Substitutions in a nanobody modelled against a winged helix-turn-helix transcriptional regulator

The starting design is a 126-residue nanobody that sits with its CDR2 and CDR3 loops against a winged helix-turn-helix transcriptional regulator, or possibly one domain of it. All structures and binding outcomes here are computed, not measured. Residues are numbered sequentially along each chain, not by an antibody scheme.

Target: MENLDDFLKITGALNDESRVKILAFLQKYGTLCVCDLQNSLQMIQSRLSRHLKILKDAGFLSVERKGVWAYYGLNENMNSHCKNALNEIQNIKLNLPELNRITQKEKCF

Starting design: QVQLQESGGGLVMTGGSLRLSCAVSGRTSSLKSMAWFRQAPGKEREFVSGMNLKFGFTYSADSVKDRFTISRDKTKNTVYLQMNSLKPEDTAVYYCAAGLRDGAELTEEEQRSAYWGQGTQVTVSS

The two are predicted to dock like this:
Amino acid sequence: MENLDDFLKITGALNDESRVKILAFLQKYGTLCVCDLQNSLQMIQSRLSRHLKILKDAGFLSVERKGVWAYYGLNENMNSHCKNALNEIQNIKLNLPELNRITQKEKCF
Amino acid sequence: QVQLQESGGGLVMTGGSLRLSCAVSGRTSSLKSMAWFRQAPGKEREFVSGMNLKFGFTYSADSVKDRFTISRDKTKNTVYLQMNSLKPEDTAVYYCAAGLRDGAELTEEEQRSAYWGQGTQVTVSS
Repeated sequence: MENLDDFLKITGALNDESRVKILAFLQKYGTLCVCDLQNSLQMIQSRLSRHLKILKDAGFLSVERKGVWAYYGLNENMNSHCKNALNEIQNIKLNLPELNRITQKEKCF
Repeated sequence: QVQLQESGGGLVMTGGSLRLSCAVSGRTSSLKSMAWFRQAPGKEREFVSGMNLKFGFTYSADSVKDRFTISRDKTKNTVYLQMNSLKPEDTAVYYCAAGLRDGAELTEEEQRSAYWGQGTQVTVSS
């Protein structure tokens, strides 16, 4: 099930304020295209892409591509350690921005 | 189709409690979230509390999160809103909604594609 490397990857992914906020944001608003995440979180693309990759590689997120657009959501097959971490995160009082979708929503499909 | 039926509304004194129920029937396999909304006279409908059905994560509006709790009975396909420490400001028609997206909060856009019940009146008197 889980070995030391998997445990360290998961805990390392959680050891960042921005990544915890991304997880909480996706808990609140559900699966989103990367453009809506970027617009809402006011984060430069390269930083957001690295955070999303770290979270995905740790097992928290899944990605689906529709054309050129990537949609990120919570991984339905996440292991129990990831799920327990998300249960803890939902109880943390975080200062999350409002969802701010881009004006050209068609480009996110 | 999906049908939603609210119950449990009524008149209650300030400080009292009510539990609303929302029975869900029909083709429920496409539903990913359930939520409660309310609308007071002359005001816009506002989000109260919601739940992601797959993971069970919940989210409640700040104005109610210490007093209201959303829950689900998986065996009865019923979602509840436990309302404690009720205030006159909580007087509204309460609506159950079922959404097709996986967020715990239904956004305004998602509300337009959601299934809605007919509502149940909650009146809090002093």

In CDR2, the binder's K54 rests on the target's E76, F55 on L74, E76 and M78, and F57 on Q27, L74, L86, N87 and Q90. The backbone of T58 hydrogen-bonds to Q90, and Y59 lies against K28. CDR3 follows the target from Q27 to T31, where a helix gives way to a loop. There the binder's R101 and D102 hydrogen-bond to T31, A104 and E105 pair with the target's backbone, and T107 meets Y29. The target has an R101 of its own, which forms salt bridges with the binder's E109 and E110. Each variant is made from, and compared with, the best design so far, called the working design.

F57W, in CDR2, leaves the prediction about level and is not kept. Tryptophan covers the target's Q27, L74, L86 and Q90 as phenylalanine does, and replaces packing on N87 with a hydrogen bond. The site appears to accept either ring.

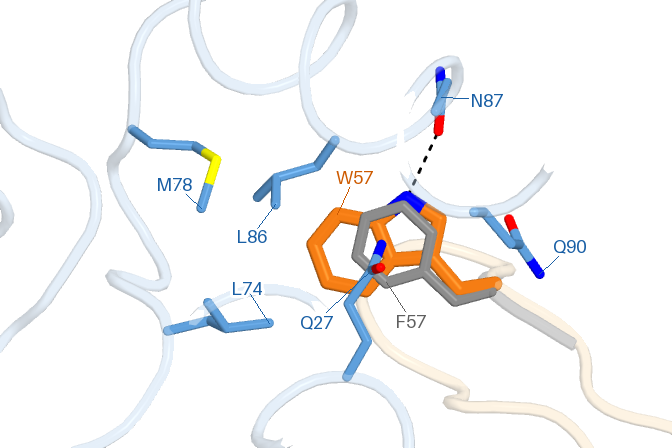
F57W beside the target's Q27, L74, M78, L86, N87 and Q90, with the old side chain gray, the new one orange and target residues blue. The close-ups each come from a single predicted structure, whose polar contacts are dashed; the description keeps to bonds found in a majority of the models.

D102S, in CDR3, is strongly disfavored by the calculation. The aspartate lies against the target's G30 and hydrogen-bonds to T31, including its backbone. With the shorter, uncharged serine, the nanobody cannot be placed reliably, which suggests that the carboxylate anchors the loop.

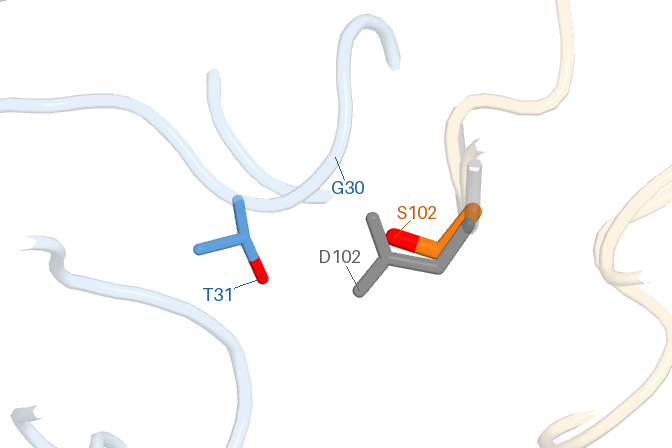
D102S with the target's G30 and T31.

K54F comes out ahead in the prediction and becomes the working design. Both side chains lie against the target's E76, and elsewhere the binder's E109 loses its salt bridge to the target's R101. Lysine might seem the natural partner for glutamate, but it forms no salt bridge here, and a broad ring may cover E76 better.

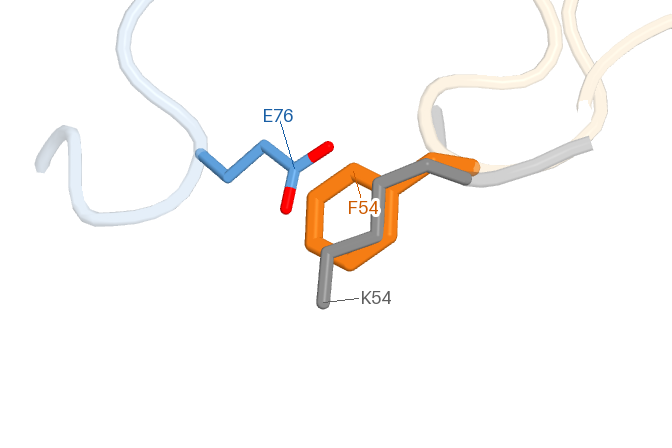
K54F with the target's E76.

G56P is much less likely to bind, by the model. Glycine has no lasting contact with the target, and proline only grazes N87 and Q90. The binder's F57 loses Q90 while Y59 gains Q27. Proline restricts backbone angles, so it may distort the turn between the contacting rings of F55 and F57.

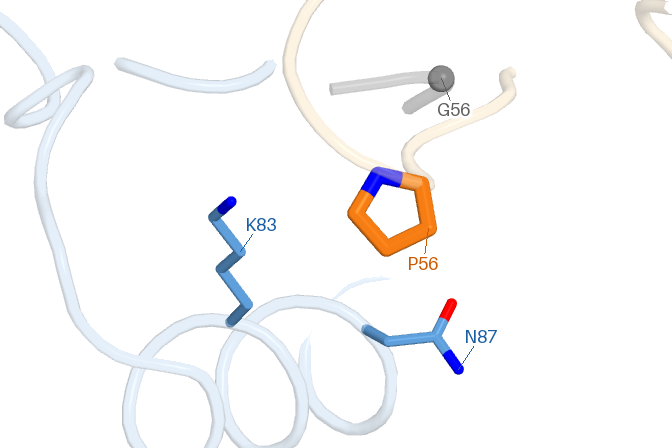
G56P near the target's K83 and N87.

E110D, in CDR3, is favored by the calculation and joins F54 in the working design. The shorter acid gives up the salt bridge to the target's R101 and makes no persistent contact, while the binder's E109 regains its bridge to that arginine. E109 may be the better-placed partner, although the contacts alone do not establish this.

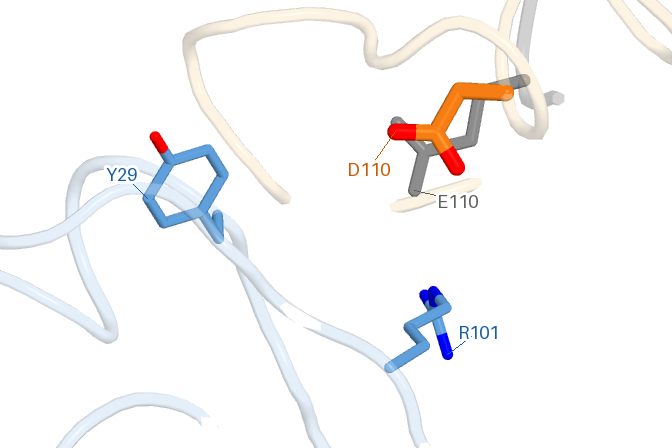
E110D with the target's Y29 and R101.

F54K, which restores the original lysine, comes out behind in the prediction. Where the ring packs against the target's E76, lysine only brushes it. The preference for phenylalanine thus holds with D110 present.

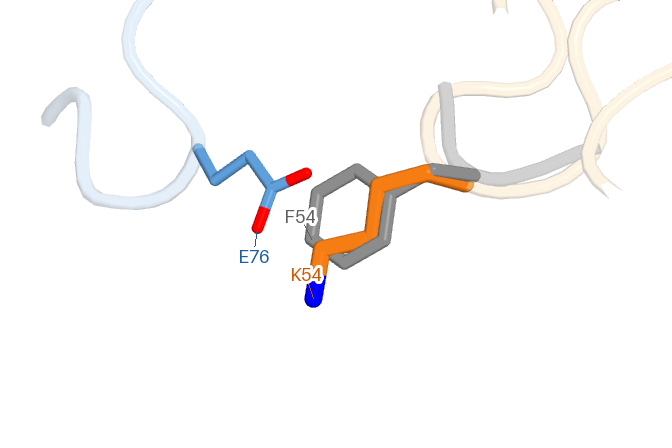
F54K with the target's E76.

G103H is expected to hurt considerably. This CDR3 glycine lightly skims the target from Q27 to G30. Histidine packs against Y29 and hydrogen-bonds to its backbone, and the binder's Y59 gains contact with Q27. However, hydrogen bonds are lost from the binder's Y59 to K28, its R101 to the Y29 backbone, and its A104 to the Q27 backbone. The added side chain probably pushes the loop out of its close fit.

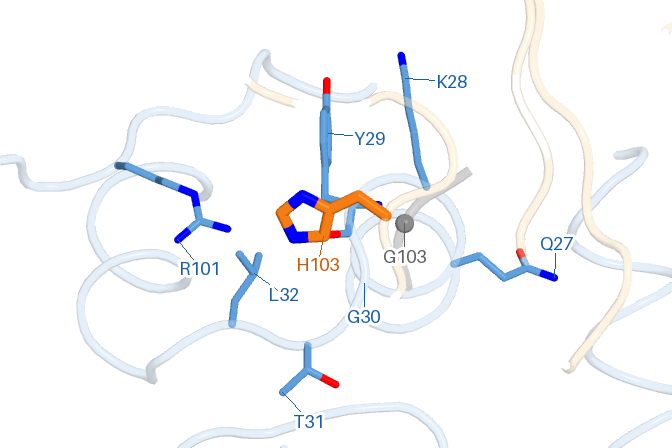
G103H with the target's Q27 through L32 and R101.

With F54V, the design falls far behind in the prediction. Valine still packs against the target's E76, so the contacts do not explain the size of the drop. Its small, branched side chain may cover less surface or suit the loop's backbone poorly.

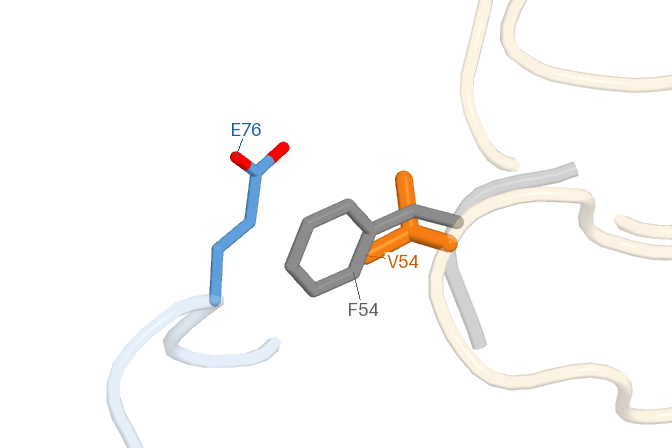
F54V with the target's E76.

The calculation strongly disfavors G103P and finds no dependable binding position for it. Glycine passes close to the target's Q27 through G30, and proline's rigid ring plausibly prevents the shape CDR3 needs there.

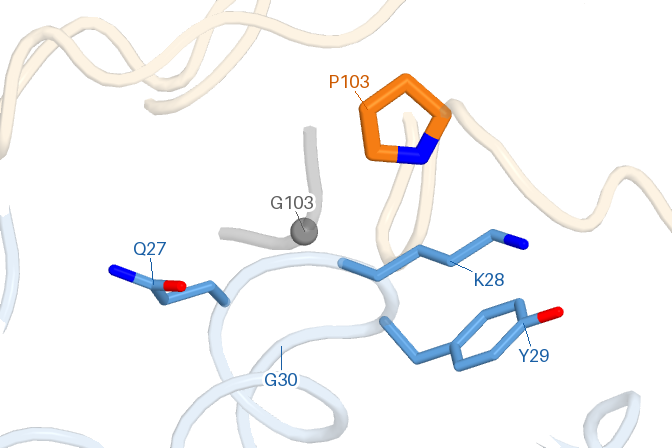
G103P laid onto the earlier design's pose, with the target's Q27, K28, Y29 and G30.

Y59D, in CDR2, makes little difference to predicted binding, and tyrosine stays. Both residues pack against the target's K28, with a salt bridge replacing tyrosine's hydrogen bond. This lysine seems about equally content with either polar partner.

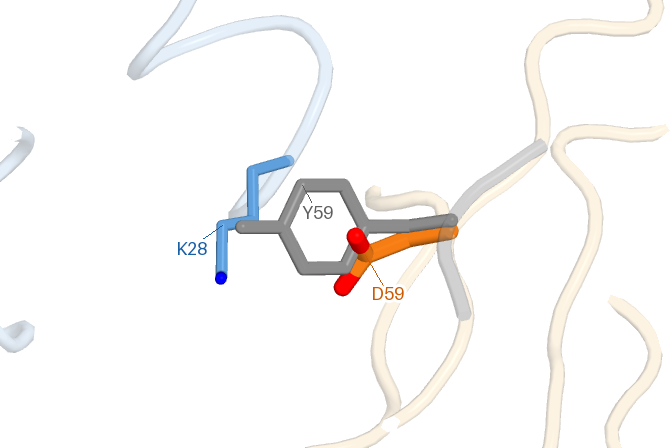
Y59D with the target's K28.

F54L is less likely to bind, by the model. Leucine keeps the packing against the target's E76 but has no flat face, suggesting that hydrophobic character alone does not replace the ring.

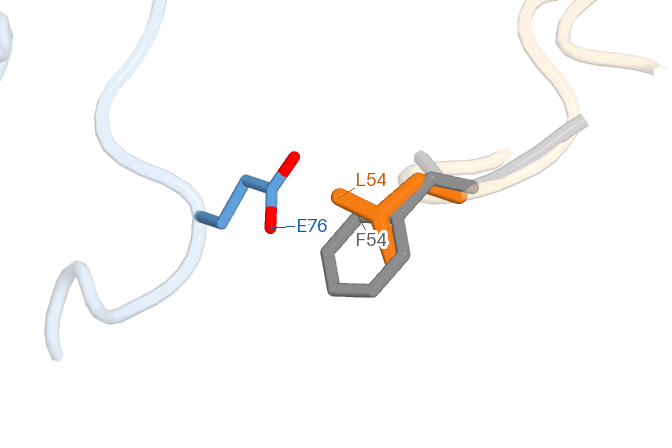
F54L with the target's E76.

F54H comes out roughly even in the prediction, so F54 remains. Histidine packs against the target's E76 and adds a hydrogen bond to its backbone. That a polar ring does as well as phenylalanine points to aromatic shape as the useful property.

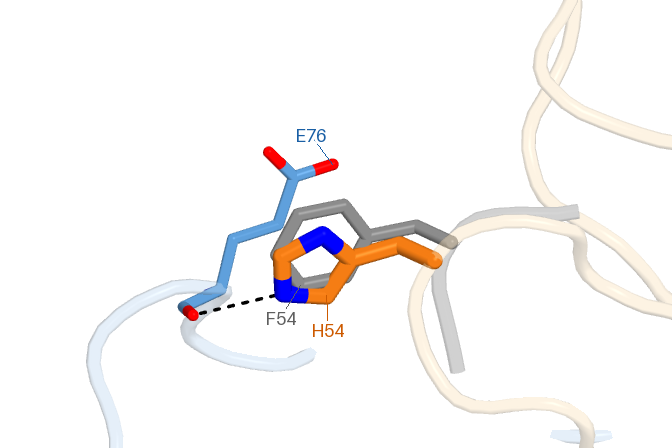
F54H with the target's E76.

F54N is expected to hurt. Asparagine makes only glancing contact with the target's E76, where phenylalanine packs against it. Polarity without a ring apparently falls short as well.

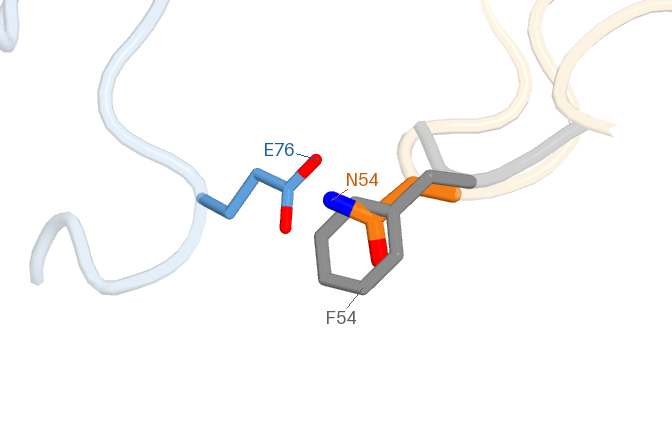
F54N with the target's E76.

For D102A, the model makes binding far less likely and yields no trustworthy complex. Aspartate packs against the target's G30 and T31 and hydrogen-bonds to T31, whereas alanine's side chain cannot form such bonds. Together with the serine variant, this supports an anchoring role for the carboxylate.

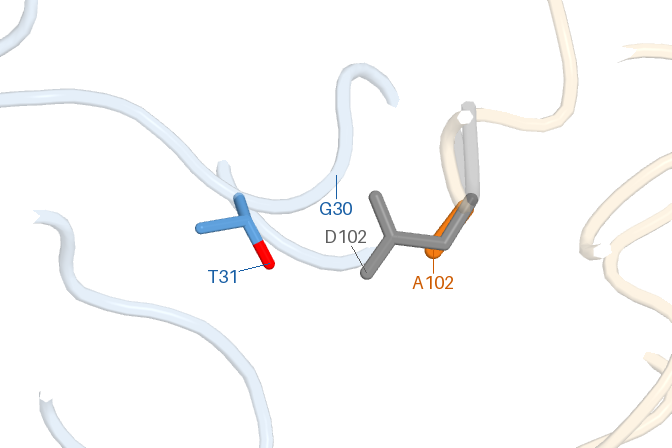
D102A with the target's G30 and T31.

E105Y, in CDR3, is expected to help and is carried into the working design alongside F54 and D110. Tyrosine keeps the backbone hydrogen bond and the packing with the target's K28, gives up the salt bridge, and extends onto Y29. Elsewhere, the binder's F57 loses contact with Q90. Covering both K28 and Y29 with a ring appears to be worth more than the charge pair.

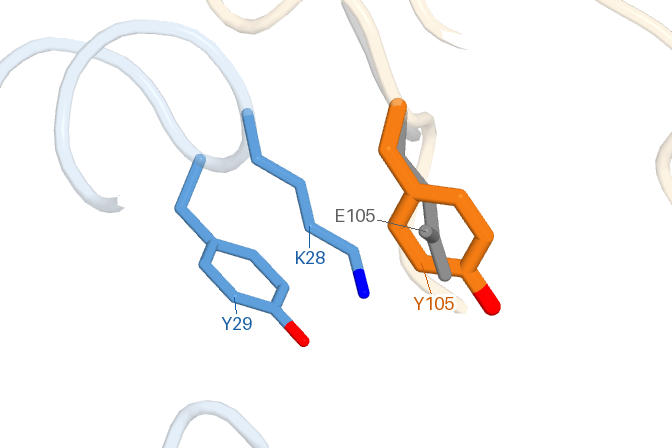
E105Y with the target's K28 and Y29.

G103P, now made with Y105 present, again comes out far behind in the prediction. Glycine's light contact with the target's Q27 through G30 gives way to a complex that cannot be modelled with confidence. The added tyrosine packing evidently does not offset proline here.

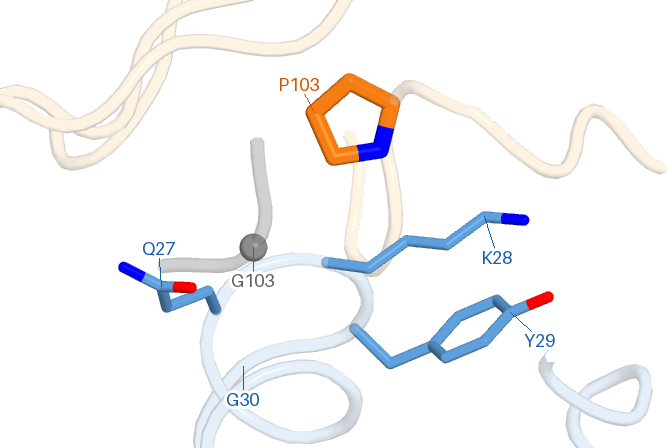
G103P laid onto the pose of the earlier, Y105-containing design, with the target's Q27, K28, Y29 and G30.

T107W, in CDR3, is heavily disfavored by the calculation. Threonine packs against the target's Y29, and tryptophan keeps that contact while reaching the target's L99 and R101. The wider contact does not account for the result, though the bulky ring may crowd the site or strain the loop.

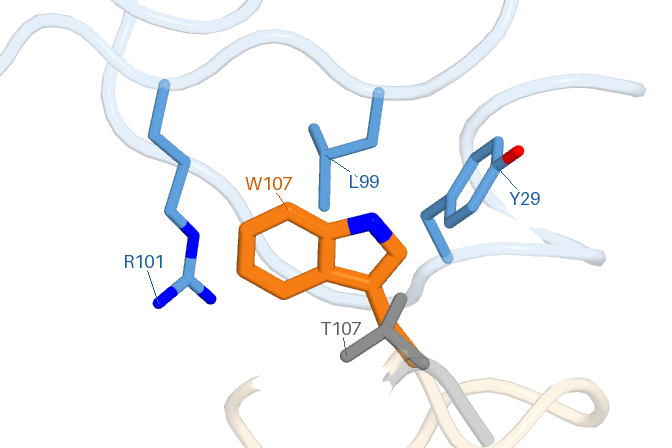
T107W with the target's Y29, L99 and R101.

The best design overall is K54F/E105Y/E110D. By the model it is much more likely to bind than the starting design, and its interface is predicted with confidence.

Final design: QVQLQESGGGLVMTGGSLRLSCAVSGRTSSLKSMAWFRQAPGKEREFVSGMNLFFGFTYSADSVKDRFTISRDKTKNTVYLQMNSLKPEDTAVYYCAAGLRDGAYLTEEDQRSAYWGQGTQVTVSS

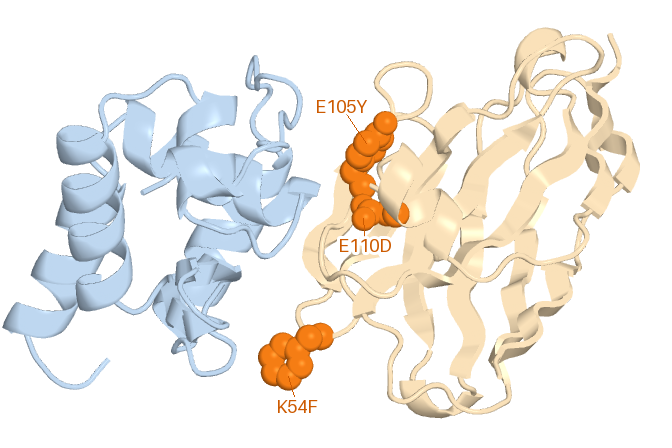
The final complex, with the target pale blue, the binder pale orange and the side chains changed by K54F/E105Y/E110D as orange spheres.

For this target, the predictions favor aromatic packing from CDR2 and a closely fitted CDR3. In CDR2, they favor a ring at binder position 54, phenylalanine or histidine, against the target's E76. F55, which is never varied, and phenylalanine or tryptophan at 57 cover the surface around the target's L74. Position 59 accepts tyrosine or aspartate beside the target's K28.

In CDR3, the predictions favor aspartate at 102 to hold the target's T31, and glycine at 103 next to the backbone pairing with Q27 and K28. They also favor tyrosine at 105 over the target's K28 and Y29, threonine over tryptophan at 107, and aspartate at 110, with E109 bridging to the target's R101. They argue against proline at 56 or 103, histidine at 103, serine or alanine at 102, and the non-aromatic residues tried at 54, especially valine. An added contact is no guarantee of a predicted gain, particularly where it may disturb the fit of a loop.